Interviewer: What stands out at this site is an arginine on a target helix, with aromatic and acidic binder residues gathered around it. The target is a LexA repressor DNA-binding domain-containing protein from Domibacillus, possibly just one domain of it, and the binder is a nanobody.

The target sequence: MLKQLSARQQKMLLYINEFVRTKNYPPTIREIGEAVELKSASTVKGHLDRLKESGYVTWEDRKPRTLRVTEKFIL

The starting nanobody: QVQLVESGGGLVQAGGSLRLSCAASGFPVSRAVMYWYRQAPGKEREWVAAIVVRFDFMEYADSVKGRFTISRDNAKNTVYLQMNSLKPEDTAVYYCYVQRRGEYWGQGTQVTVSA

Folding the sequences together gives this model.
């Protein structure tokens, strides 16, 4: 059974994808939190880590501004 | 050949309703993230609504939330935008959009809301 994404995670993915598509750089943790109504940066980071583990986002460790949504969500 | 064709636009009085259709071909709507955008004269194109069809999740711009509803019919490979309580500020060309391995826009359909 496929693990189902939460509504907040899906809103997060939509926000990140649109931000990167239009700006050509990723939003900050703070911007993501504001978009999905999460005030805690650690909570946002936790969601992003789980999304990465599930294959929906990717980034390069220790390199800023590399966050993006993968084709698993888009396609 | 990804193709999107919008229809259903027209002239309507403020407070009225319209339903826009976006017929898609070249990919299954059932697995897509589909979007509606609009562009008013002299303004930049702006996002209106999105549907993550696979997960049946919808999101809306604040300016239309509660008035507009995005939906789909997978059998017809079509996405809809139901627009209720229309205001003059909703006057724009409305575009259907999908991201595949590229960006694809429909031709647009004009919606004009008179006072």
């Amino acid at each position: 059974m496929l693990k189902q994404l939460s509504a907040r995670q899906q809103k997060m993915l939509l926000y990140i994808n649109e931000f990167v598509r239009t700006k050509n750089y990723p939003p900050t943790i703070r911007e993501i939190g504001e978009a999905v109504e999460l005030k805690s940066a650690s909570t946002v980071k936790g969601h992003l880590d789980r999304l990465k583990e599930s294959g929906y986002v990717t980034w390069e460790d220790r390199k800023p501004r590399t966050l993006r949504v993968t084709e698993k969500f888009i396609l | 050949q990804v193709q999107l064709v919008e229809s259903g636009g027209g002239l309507v009085q403020a407070g009225g309703s319209l339903r826009l259709s976006c017929a898609a071909s070249g990919f299954p709507v059932s697995r897509a993230v589909m979007y509606w955008y609009r562009q008013a004269p002299g303004k930049e194109r702006e996002w209106v609504a999105a549907i993550v069809v696979r997960f049946d999740f919808m999101e809306y711009a604040d300016s239309v939330k509660g008035r507009f509803t995005i939906s789909r019919d997978n059998a017809k490979n079509t996405v809809y935008l139901q627009m209720n309580s229309l205001k003059p500020e909703d006057t724009a060309v409305y575009y259907c959009y999908v991201q595949r391995r590229g960006e694809y826009w429909g031709q647009g359909t004009q919606v004009t809301v008179s006072a």

Numbering each chain sequentially, how do they meet?

Designer: Every structure and outcome here comes from a model's prediction, with nothing measured experimentally. That arginine is the target's R21, met by binder Y37, Y97 and E103. CDR2 covers the target's A7, Q10, K11 and L14, while CDR3 reaches its last residues, around E71 to L75.

Interviewer: What does Y35N+R101K do to the binder?

Designer: It ranks far worse. Originally, Y35 in CDR1 rests against target E18, and R101 in CDR3 forms a salt bridge with target E71 and touches L75. The model cannot place the mutant reliably, so I can't describe new contacts or blame either substitution.

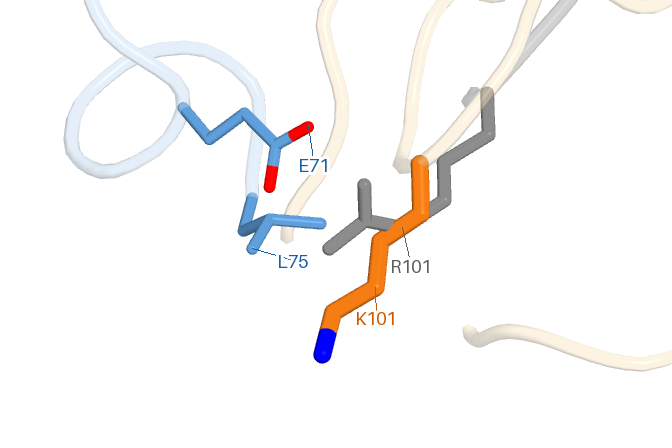
R101K near target E71 and L75, with the old side chain gray, the new one orange and target residues blue. Only one of the repeated predictions is pictured each time, with dashes for its possible hydrogen bonds; a bond that most other predictions lack is treated as absent in the text.

Interviewer: And F57P+Y97R?

Designer: Predicted binding is much weaker, and the pose is uncertain. F57 in CDR2 normally covers target A7, Q10, K11 and L14, and Y97 lies against target R21. Proline removes a broad ring and constrains the backbone, while arginine could repel R21. Either might be responsible.

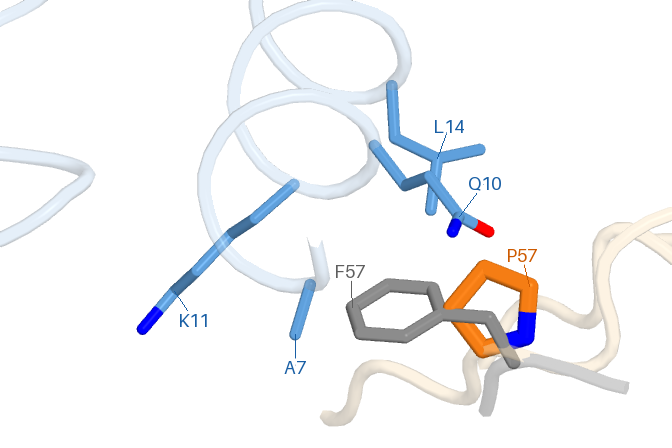
F57P with target A7, Q10, K11 and L14.

Interviewer: What about Y97F alone?

Designer: Predicted binding is improved, making this the current lead. Both rings lie against target R21, and aromatic faces generally suit arginine's flat, charged end. The hydroxyl seems dispensable, though the contacts don't explain the gain.

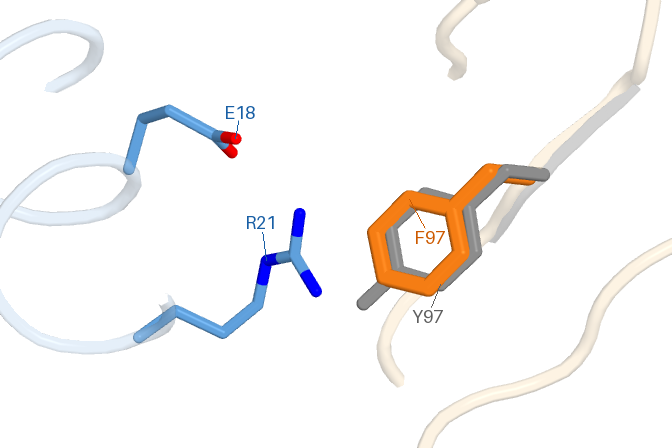
Y97F with target E18 and R21.

Interviewer: How does R54S fare on that lead?

Designer: It ranks worse. R54 in CDR2 hydrogen-bonds to the backbone of target K72, whereas serine, probably too short, makes no lasting contact. Binder Q99 newly touches target R21, apparently without compensating.

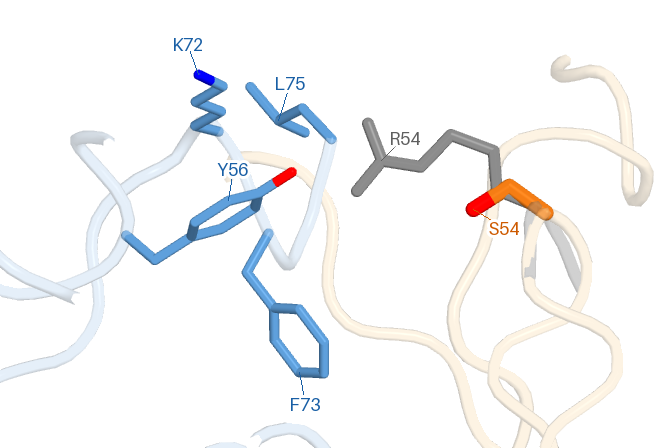
R54S with target Y56, K72, F73 and L75.

Interviewer: And V33I, in CDR1?

Designer: Predicted binding is essentially unchanged, so it isn't kept. Valine touches target F73, and the larger isoleucine also reaches L14. Binder A50 loses L14, however, so this may simply trade one hydrophobic contact for another.

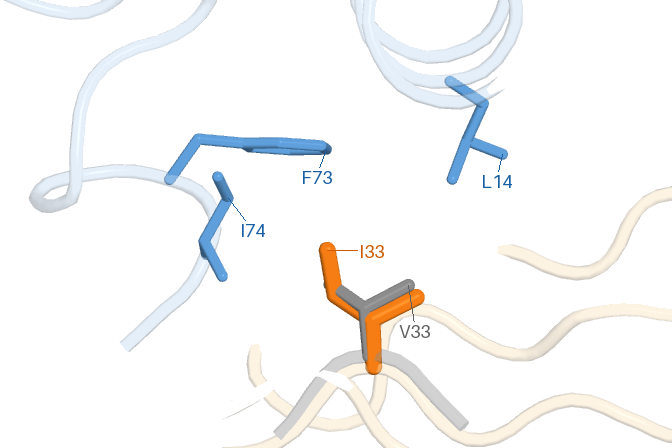
V33I with target L14, F73 and I74.

Interviewer: What happens with R100Y+E103D, in CDR3?

Designer: The pair is computed to be strongly unfavorable. Tyrosine still touches target L75, and aspartate keeps the R21 salt bridge but loses the packing there. Binder Y35 gains a hydrogen bond to target N17, and F55 gains target F73. But V33 leaves F73 and R101 loses its bridge to target E71, losses that may outweigh the gains.

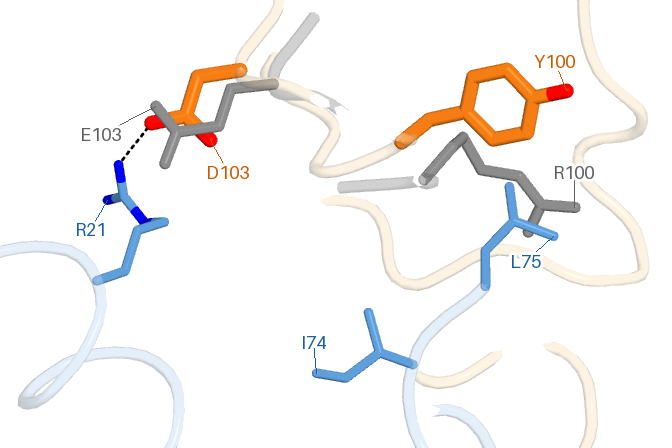
E103D and R100Y with target R21, I74 and L75.

Interviewer: Staying in that loop, Q99I+R101A?

Designer: By the model, it is far less likely to bind. Isoleucine touches target R21 but gives up glutamine's N17 hydrogen bond and I74 contact. Alanine loses target E71 and L75, and binder R100 also leaves L75, although F55 gains target F73. Removing the polar partners plausibly loosens CDR3, but I can't divide the cost between them.

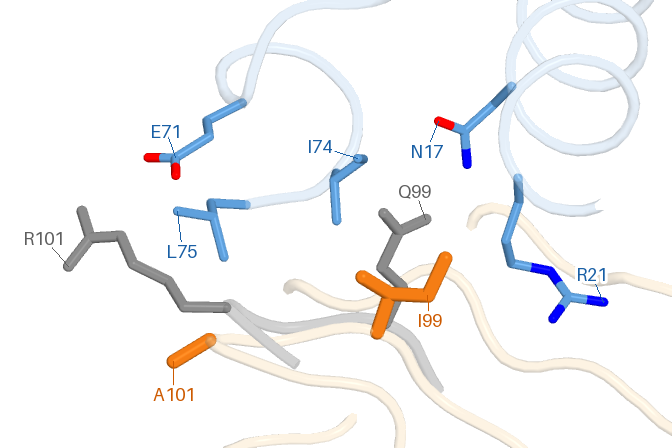
Q99I and R101A with target N17, R21, E71, I74 and L75.

Interviewer: What about R100Q?

Designer: It ranks about level, and the current lead still carries only Y97F. Arginine rests on target L75, glutamine merely grazes I74 and L75, and binder Q99 picks up target R21. The charge at position 100 seems unnecessary.

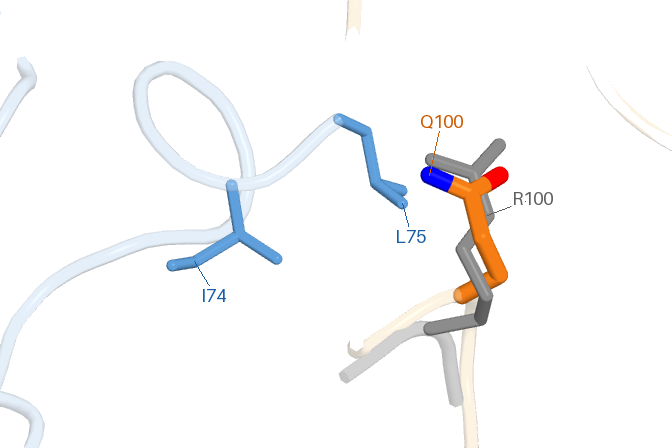
R100Q with target I74 and L75.

Interviewer: How about F55T+E103D?

Designer: Predicted binding is stronger, and both substitutions join the current lead. F55 in CDR2 touches target L5 and Q10. The smaller threonine meets L2, K3 and Q10, adding a hydrogen bond to Q10. Binder R54 gains target L2, and framework K65 is no longer near the like-charged target K11. D103 preserves the packing and salt bridge with target R21. The new hydrogen bond is a plausible help, but neither substitution is isolated.

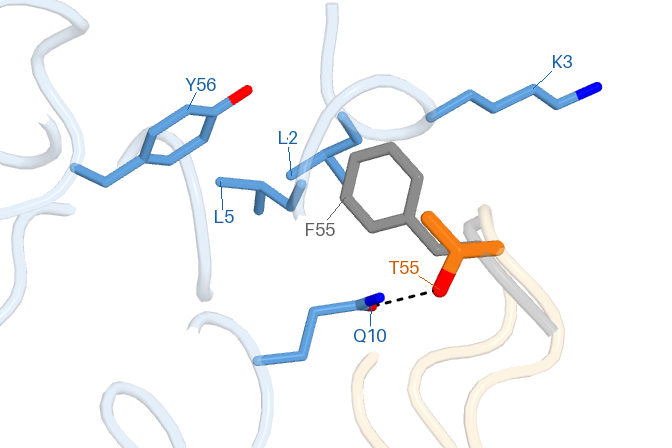
F55T with target L2, K3, L5, Q10 and Y56.

Interviewer: And V33I+R100Q on that background?

Designer: This mutant ranks better and becomes the current lead. I33 adds target L14 to F73, this time without binder A50 showing a lost contact. Q100 only brushes target I74 and L75, and Q99 gains target R21, although K65 is again near target K11. Each substitution was neutral on the earlier lead, so the gain may depend on their pairing or on the new background.

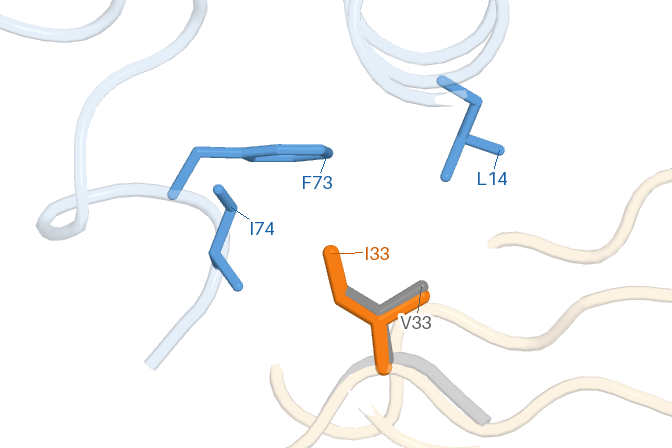
V33I with target L14, F73 and I74.

Interviewer: What does R31Y+F57L do?

Designer: Predicted binding is reduced. Position 31 in CDR1 scarcely reaches target L75 either way. Leucine at 57 keeps target A7 and Q10 but loses K11 and L14, and binder V52 loses target F73. I suspect the reduced coverage, though R31Y may contribute.

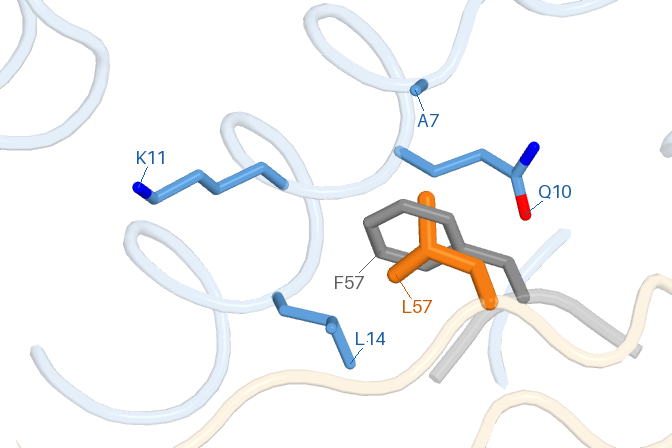
F57L with target A7, Q10, K11 and L14.

Interviewer: And R54L?

Designer: It ranks far worse. In the current lead, R54 touches target L2 and hydrogen-bonds to the backbone of K72, F73 and L75. Leucine touches L2 and K3, but its side chain cannot donate hydrogen bonds. Binder T55 gains target K3, while R101 loses packing against target E71. Together with serine, this suggests the position needs both reach and donors.

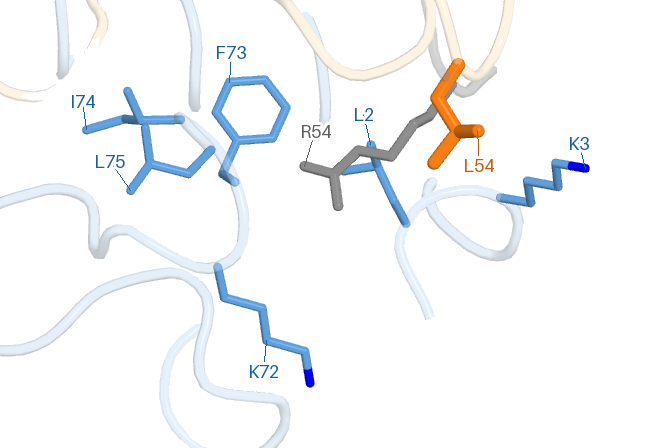
R54L with target L2, K3, K72, F73, I74 and L75.

Interviewer: What about V52L+Q100L?

Designer: That is computed to be unfavorable. In CDR2, leucine retains valine's contacts with target L14 and F73 and adds Q10, while position 100 stays marginal. Again binder T55 gains target K3 and R101 loses its packing on E71. Extra bulk might shift the fit, but the contacts don't settle it.

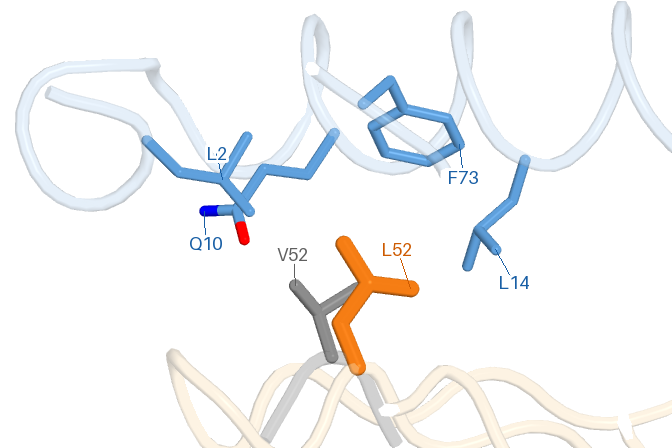
V52L with target L2, Q10, L14 and F73.

Interviewer: How does R31E+Q100T come out?

Designer: The model makes it less likely to bind. Both positions only skim target L75, and threonine loses the faint I74 contact. The larger changes are nearby: binder Q99 leaves target R21, and R101 loses both packing and its salt bridge with target E71. Peripheral residues may help position their neighbors.

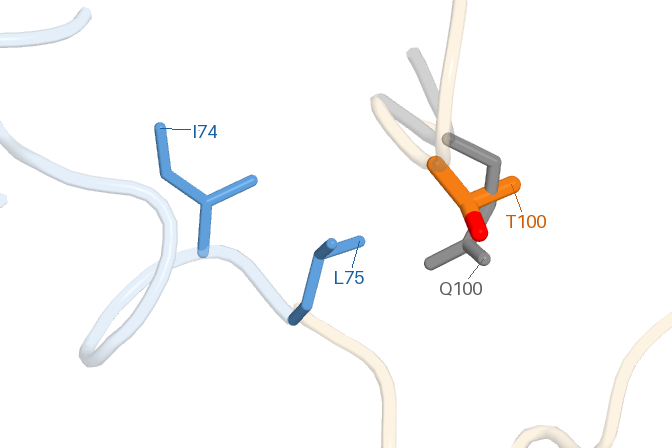
Q100T with target I74 and L75.

Interviewer: And R31K+T55K?

Designer: Predicted binding is far weaker. K31 now rests on target L75, but K55 trades target L2 and Q10, hydrogen bond included, for F73. Binder I33, R54 and E59 gain packing on target I74, L75 and L14 respectively, while Y37, V52 and R54 lose it on E18, L14 and L2. A long, positive side chain may fit poorly at 55, though R31K confounds that reading.

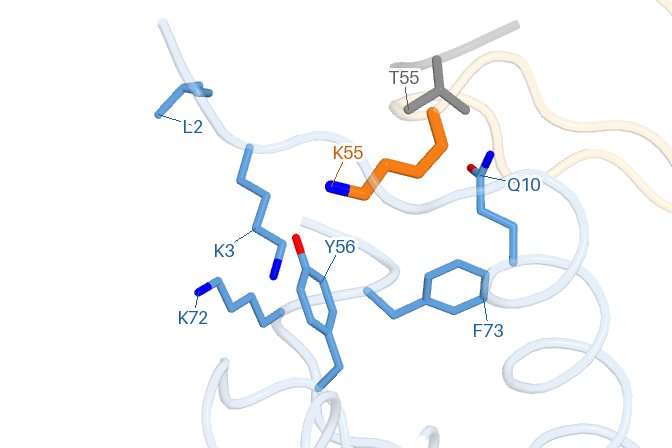
T55K with target L2, K3, Q10, Y56, K72 and F73.

Interviewer: What about F57A?

Designer: It ranks much worse. Alanine keeps target Q10 but loses A7, K11 and L14. Binder Q99 and R101 also lose packing on target R21 and E71. This single substitution supports the idea that the ring's broad surface matters, consistent with the leucine and proline mutants.

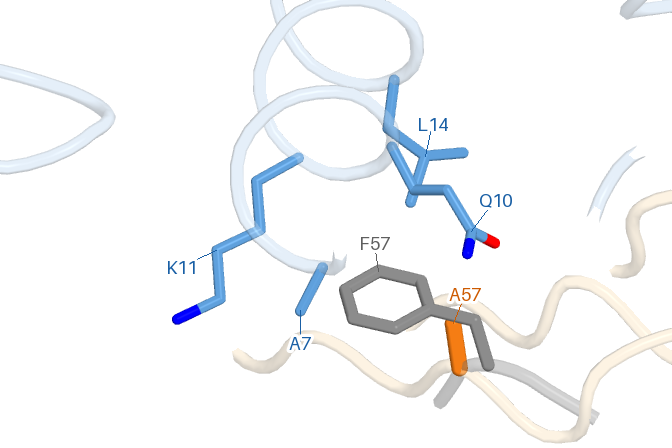
F57A with target A7, Q10, K11 and L14.

Interviewer: Which design is best overall?

Designer: The one carrying V33I+F55T+Y97F+R100Q+E103D. It ranks far better than the start, and its predicted interface is confident.

Its sequence: QVQLVESGGGLVQAGGSLRLSCAASGFPVSRAIMYWYRQAPGKEREWVAAIVVRTDFMEYADSVKGRFTISRDNAKNTVYLQMNSLKPEDTAVYYCFVQQRGDYWGQGTQVTVSA

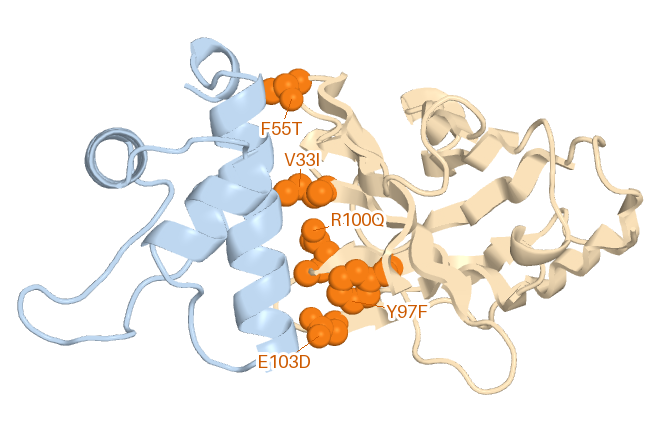
The final complex, with the target pale blue, the binder pale orange and side chains that differ from the start as orange spheres.

Interviewer: So what does this target want from a binder?

Designer: The predictions favor a broad aromatic at binder position 57, covering target A7, Q10, K11 and L14, and arginine at 54, bonding to the backbone near the target's end. Single substitutions support those most clearly, along with phenylalanine over tyrosine at 97, against target R21.

With less direct evidence, they favor a small hydrogen-bonding residue at 55 for target Q10, compact hydrophobics at 33 and 52 for L14 and F73, an acid at 103 for R21, glutamine at 99 for N17, and arginine at 101 for E71. Binder Y37, bonding to target E18 and R21, and E59, paired with target K11, also sit in the interface but are never varied.

The model argues against shrinking 57, removing the donors at 54, or disturbing the E71 salt bridge, and tentatively against lysine at 55. Glutamine is acceptable at 100, but even positions that hardly contact the target deserve care, since changes there can accompany lost contacts nearby.